Side chains at the interface of a nanobody and a bacterial DNA-binding protein

A glutamate on a helix of the target, a bacterial DNA-binding protein, sits where two loops of a designed nanobody meet. Around it lie polar and charged side chains, a few aromatic rings and a neighbouring loop.

The target sequence: MPKTKNLGIDLTPPAEVALAAEKGLALRRKYKRGGTNVGVARARDLKGRKSLSTQTIKRMVYFFQRHEIDKQAENFGNEDDPSAGYVAWLLWGGDPGRAWAEKLAAEIKASEGKPKDG

The starting nanobody: EVQLVESGGGLVQPGGSLTLSCAASGFTFSTNSMAWYRQAPGKKRELVAGISSQGLTKYMDSVKGRFTISRDNAKNSVYLQMNSLRAEDTAVYYCATFLYIRGVYTQVWGQGTLVTVSS

Predicted structure:
Amino acid sequence: MPKTKNLGIDLTPPAEVALAAEKGLALRRKYKRGGTNVGVARARDLKGRKSLSTQTIKRMVYFFQRHEIDKQAENFGNEDDPSAGYVAWLLWGGDPGRAWAEKLAAEIKASEGKPKDG
Amino acid sequence: EVQLVESGGGLVQPGGSLTLSCAASGFTFSTNSMAWYRQAPGKKRELVAGISSQGLTKYMDSVKGRFTISRDNAKNSVYLQMNSLRAEDTAVYYCATFLYIRGVYTQVWGQGTLVTVSS
């Protein structure tokens, strides 16, 4: 288990992030496409609203940056025939997850970069 | 209000070149991926090229090596440079993006710009 950091910042996924992850898991089961074992593990933690590590928040931001292009697949957002990219996107918390992770990553960076006066 | 406004379409000869532009407003351009689609008469709209907020690109197979998508975040604009044009590239070209609005993914389209490749 990676070590959980709490810098006075609440790292518990909001309800809308958990709902997106739950939808990703349901679509993956139904259509048998999208996501990796890491993505499924991420979705389970998000669905369960498990407090995350700061490293996991940073990995979420990286995932969303790398996979944003997948939004341009024909069936992105189509729940009746979802693209693999849409399923993966939801497993990581979807756009609610992106907004949440980006906000927290900025707060974490500000905490880590605080100057020390001599 | 979200708006996407395409320009640069026209009549060109086979083998010619054309640059399409799309001006975007009403959303945070720099954090959203953008795409060009096209629709020929009697055919379904198809993805031509996409570009992420970070500059990663994807192309449909038939345009690889001929078309280049690019973006300018300072101008809130996305471009499609089309080289070595063929008759089958004749279509209305649309700028598009997916936005997340009130829990729903909504694809937003421009009105399109016509490209005609003809002798």

All structures and changes in binding here are computed, and none has been checked by experiment. Numbering is sequential along each chain and follows no antibody scheme.

That glutamate is the target's Glu68, and at the start it hydrogen-bonds with the binder's Ser33 in CDR1 and Ser53 in CDR2. From the third binding loop, CDR3, Phe98 lies against the target's Lys71 and Phe76, while Tyr100 and Tyr105 meet the target's Asp95.

Are Ser53Tyr in CDR2 and Gln107Arg in CDR3, made together, harmful or helpful to the starting complex?

Result: Helpful, by prediction, and both are carried forward. Tyr53 trades serine's hydrogen bonds to the target's Glu68 for contact with its Gln65, Glu68 and Arg98. Arg107 hydrogen-bonds to the target backbone at Lys71 and Ala73, where glutamine had no lasting partner. Either substitution could supply the gain.

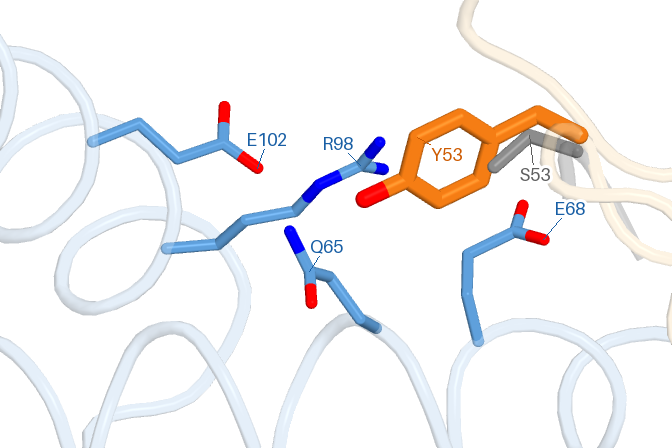
Ser53Tyr, with the old side chain gray, the new one orange and the target's Gln65, Glu68, Arg98 and Glu102 blue. The close-ups each come from a single predicted structure, whose polar contacts are dashed; the text follows the consensus of the predictions, so the two can differ.

How is the thermodynamic favourability of binding affected by Ser33Asp in CDR1 with Ser52Tyr in CDR2?

Result: It is predicted to fall sharply. Ser33 had hydrogen-bonded to the target's Glu68 and Gln72, and Ser52 had touched its Ile69. This variant cannot be placed reliably on the target, so charge repulsion and crowding are only guesses.

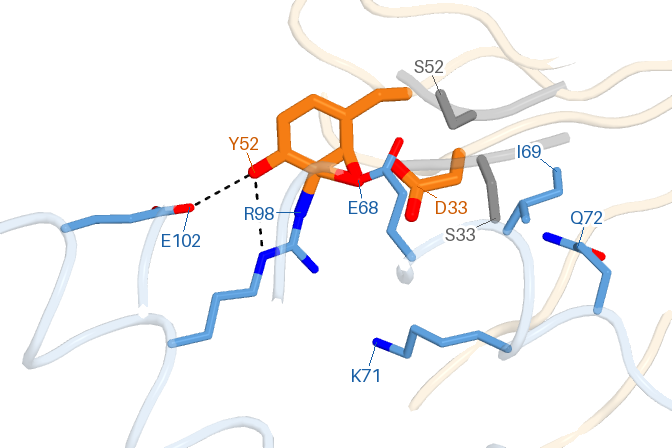
Ser33Asp and Ser52Tyr, with the target's Glu68, Ile69 and Gln72.

Imagine a binder that differs from the best design so far only by Ser33Gly. How would its affinity compare?

Result: Predicted affinity is higher, and Gly33 is kept. Serine's side-chain hydrogen bonds disappear, but the backbone bonds to the target's Glu68 and Gln72 remain, and the binder's Tyr53 gains one to that glutamate. Removing the side chain may let the loops settle against the helix.

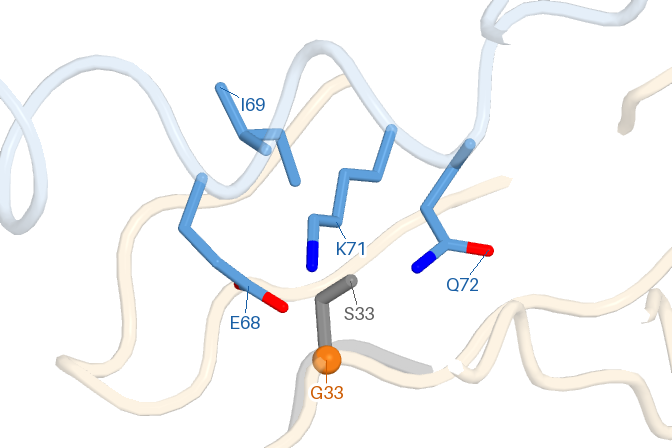
Ser33Gly beside the target's Glu68 and Gln72.

Does Tyr53Ser make the association less stable?

Result: No, computed stability is about the same, and Tyr53 stays. Serine gives up the ring's contacts with the target's Gln65, Glu68 and Arg98 but adds a hydrogen bond to that glutamate, apparently an even trade. This hints that Arg107 drove the earlier gain, though it is never tested alone.

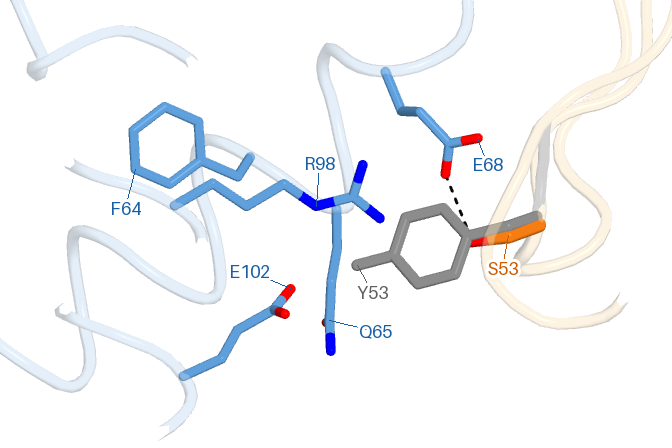
Tyr53Ser among the target's Gln65, Glu68 and Arg98.

Is the Leu56Phe variant, altered in CDR2, a stronger binder?

Result: No, it is predicted to be weaker. Leucine rests against the target's Arg66, whereas phenylalanine only grazes its Gln65 and Ile69. The rigid ring seems unable to reproduce leucine's fit.

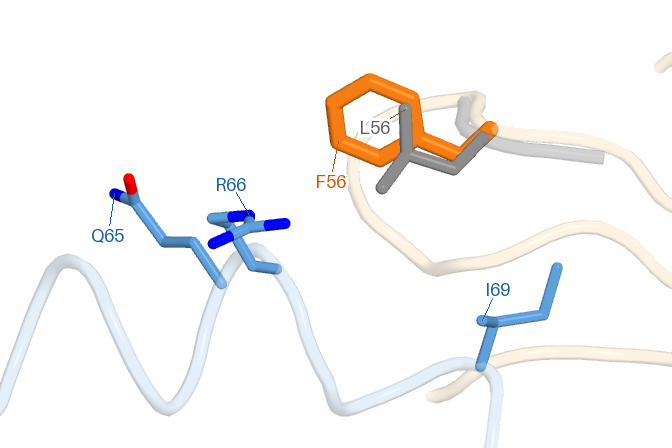
Leu56Phe near the target's Gln65, Arg66 and Ile69.

Is a variant with Leu56Tyr and, in CDR3, Tyr105Trp stronger or weaker than the best design so far?

Result: Much weaker, as modelled. Tyr56 keeps leucine's contact with the target's Arg66. Trp105 meets the target's Lys71 and Asp95, but loses tyrosine's hydrogen bond to that aspartate and its contacts with the target's Phe76 and Tyr86. Suspicion falls on position 105, although the effects are not separated.

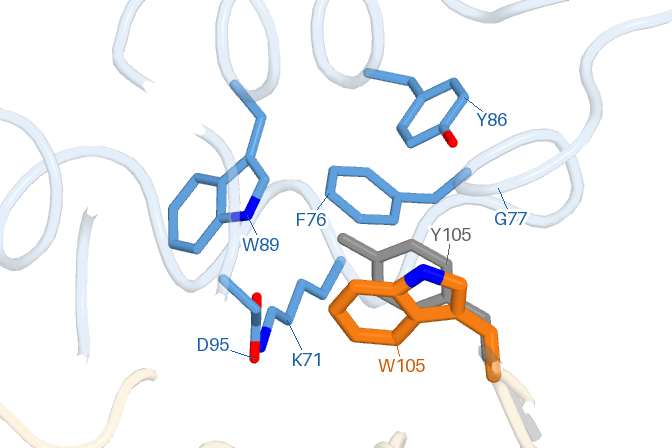
Tyr105Trp among the target's Lys71, Phe76, Tyr86 and Asp95.

Is Tyr100Ile, in CDR3, harmful or helpful to the complex?

Result: Very harmful, by prediction. Tyrosine covers the target's Asp95 and Pro96, while isoleucine reaches only the aspartate. Aromatic rings often stack well on proline, and a hydrophobic side chain alone is apparently no replacement.

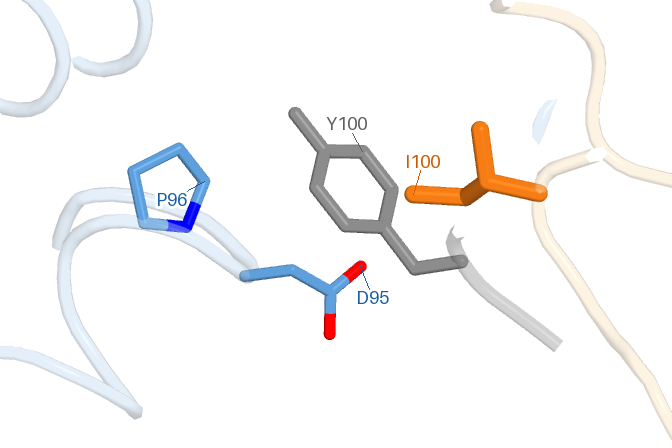
Tyr100Ile beside the target's Asp95 and Pro96.

What do Ser52Thr and Tyr105Asp together do to the favourability of binding?

Result: It drops steeply in the computation. Thr52 touches the target's Glu68 as well as Ile69. Asp105 hydrogen-bonds to the target's Tyr86, but leaves its Phe76 and brings negative charge close to its Asp95. Repulsion plausibly contributes, though the threonine may share the blame.

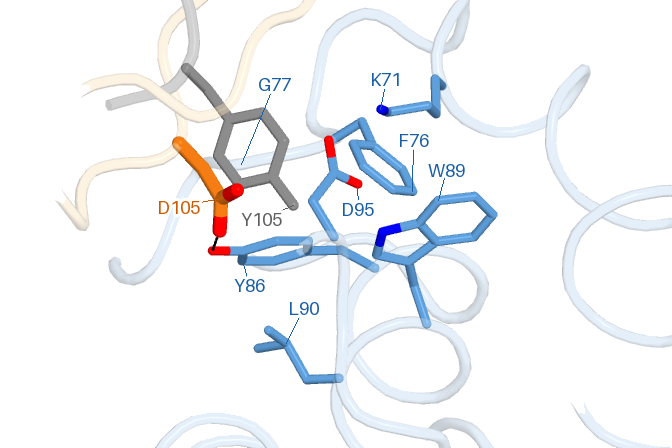
Tyr105Asp among the target's Phe76, Tyr86 and Asp95.

Suppose the only change is Tyr100Lys. How would affinity compare with the best design so far?

Result: Expected affinity is far lower. Lysine could in principle pair with the target's Asp95, yet it finds no lasting contact, and the ring's hold on that residue and the adjacent Pro96 is gone.

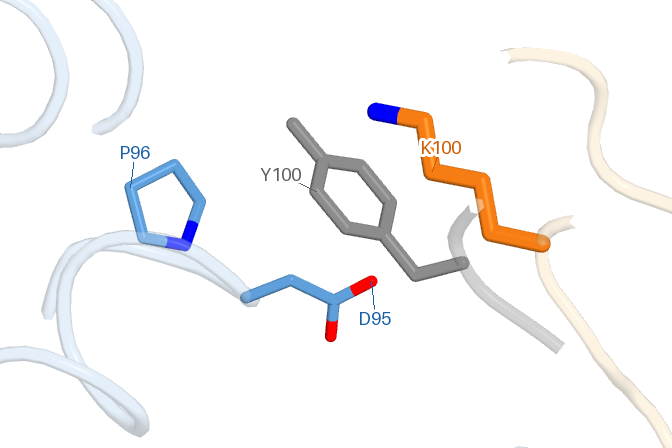
Tyr100Lys with the target's Asp95 and Pro96.

Does Asn32Arg, in CDR1, make the association less stable?

Result: Yes, it is predicted to be less stable. Asparagine only brushes the target's Glu68. Arginine ends up near the target's Lys71 and Arg98, whose positive charges probably repel it.

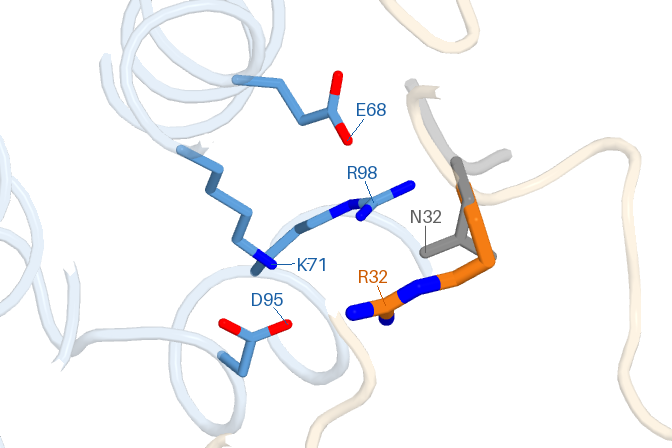
Asn32Arg near the target's Glu68, Lys71 and Arg98.

Is the variant combining Tyr53Ser and Tyr100Ile a stronger binder?

Result: No, it is modelled as weaker. Ser53 again swaps ring contacts for a hydrogen bond to the target's Glu68, and Ile100 again misses the target's Pro96. The binder's Thr31 also loses its backbone bond to the target's Arg98. The contacts do not explain why the pair costs less than Tyr100Ile alone.

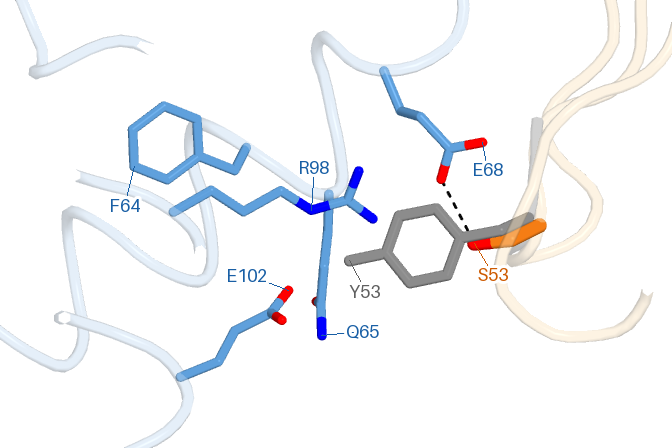
Tyr53Ser with the target's Gln65, Glu68 and Arg98.

Is the Tyr53Val variant stronger or weaker than the best design so far?

Result: Far weaker, by prediction. Valine retains only the backbone hydrogen bond to the target's Glu68. It offers neither tyrosine's broad surface nor serine's hydroxyl, and the position seems to need one or the other.

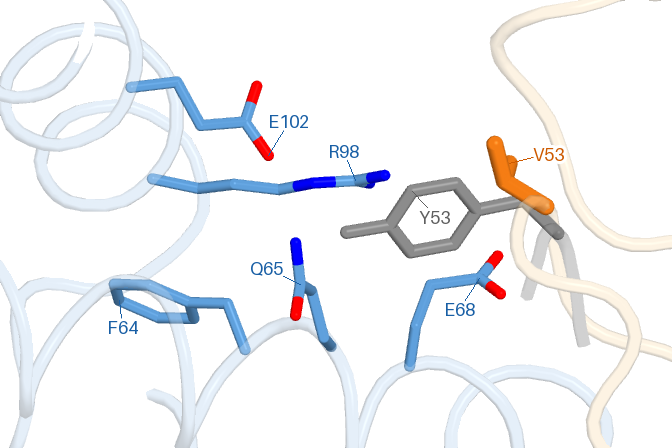
Tyr53Val among the target's Gln65, Glu68 and Arg98.

Does Gly33Ala harm or help the complex?

Result: It does great predicted harm. The added methyl presses on the target's Glu68 and Gln72, and the backbone hydrogen bond to the glutamine is lost. Space looks tight here. Serine may have partly paid for its bulk with hydrogen bonds, which a methyl cannot make.

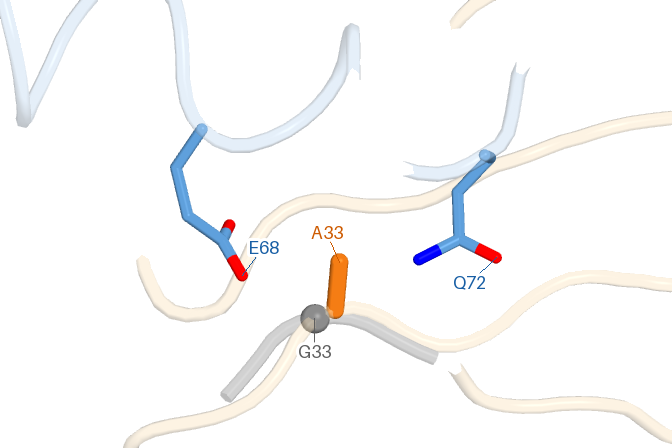
Gly33Ala beside the target's Glu68 and Gln72.

How does Ser52Thr on its own affect the favourability of binding?

Result: It goes down in the model. Threonine keeps serine's contact with the target's Ile69 and adds one with its Glu68, but the binder's Tyr53 loses its backbone bond to that glutamate. The extra methyl may nudge the loop aside.

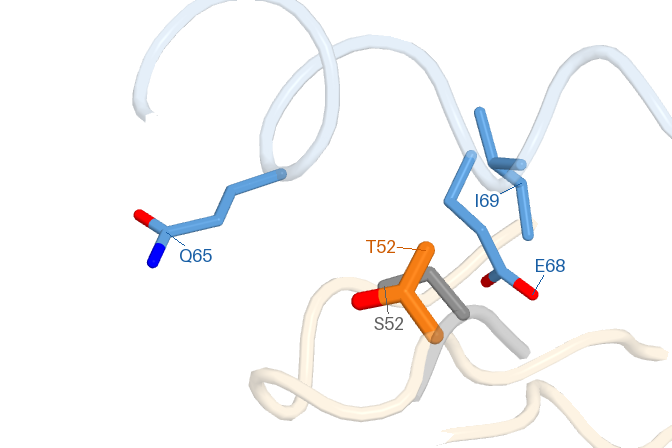
Ser52Thr near the target's Gln65, Glu68 and Ile69.

Picture the best design so far with only Leu56Glu changed. How would its affinity compare?

Result: Computed affinity is lower. Glutamate forms no salt bridge with the target's Arg66 and merely skims it and the nearby Ile69. As with phenylalanine, losing leucine's snug contact is the likely cost.

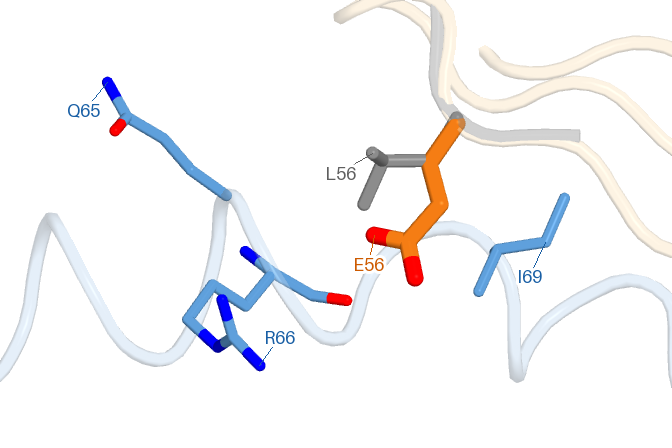
Leu56Glu near the target's Arg66 and Ile69.

Does Tyr100Gly make the association less stable?

Result: Yes, far less stable, as predicted. Without the ring, contact with the target's Pro96 vanishes and little remains with its Asp95. The binder's Tyr105 also loses its hydrogen bond to that aspartate, suggesting that one tyrosine helps position the other.

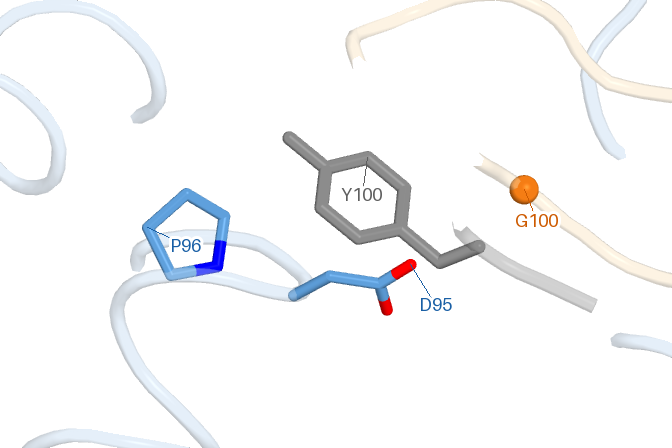
Tyr100Gly beside the target's Asp95 and Pro96.

Is the Phe98Asn variant, altered in CDR3, a stronger binder?

Result: Yes, it is predicted to be stronger, and Asn98 is kept. Phenylalanine simply lay against the target's Lys71 and Phe76. Asparagine still touches the lysine and hydrogen-bonds to the backbone of both. Its amide probably satisfies polar groups that a ring could only cover.

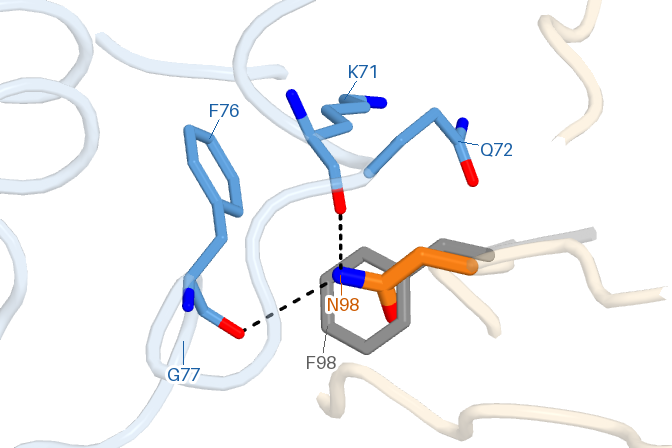
Phe98Asn among the target's Lys71, Gln72, Phe76 and Gly77.

With Asn98 in place, is the Tyr100Lys variant stronger or weaker than the best design so far?

Result: Much weaker, by prediction. Lysine now forms a salt bridge with the target's Asp95, but lacks tyrosine's contact with its Pro96. The binder's Thr31 and Gly33 also lose backbone bonds to the target's Arg98 and Glu68, respectively. The charge pair apparently cannot repay those losses.

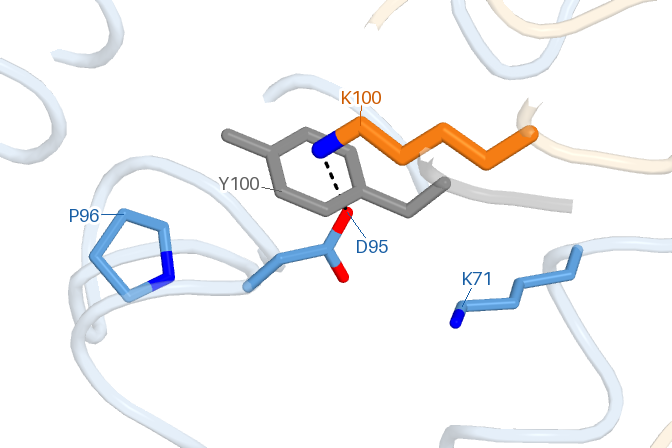
Tyr100Lys with the target's Lys71, Asp95 and Pro96.

The best design of the series carries Ser33Gly, Ser53Tyr, Phe98Asn and Gln107Arg. It is predicted to bind far better than the start, and its interface is modelled with confidence.

Its sequence: EVQLVESGGGLVQPGGSLTLSCAASGFTFSTNGMAWYRQAPGKKRELVAGISYQGLTKYMDSVKGRFTISRDNAKNSVYLQMNSLRAEDTAVYYCATNLYIRGVYTRVWGQGTLVTVSS

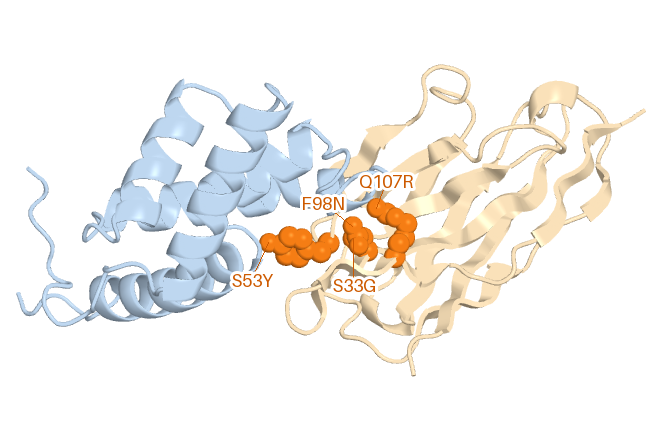
The whole final complex, with the target pale blue, the binder pale orange and the side chains that differ from the start as orange spheres.

So what does this target want from a binder? Against its Glu68, Ile69 and Gln72, the predictions favour a close approach with backbone hydrogen bonds: glycine at binder position 33, serine at 52, and tyrosine or serine at 53. Leucine at 56 suits the target's Arg66. In CDR3 they favour asparagine at 98, and probably arginine at 107, to bond with the target backbone. They also favour tyrosine at 100 over the target's Pro96 and, on evidence from paired substitutions only, tyrosine at 105 beside its Phe76, Tyr86 and Asp95. The framework's Arg45 and Lys58 add modelled salt bridges to the target's Glu74 and Asp70, though neither is varied.

The predictions disfavour an added methyl at binder position 33 or 52, valine at 53, phenylalanine or glutamate at 56, removal of the ring at 100, and charges placed beside like charges on the target.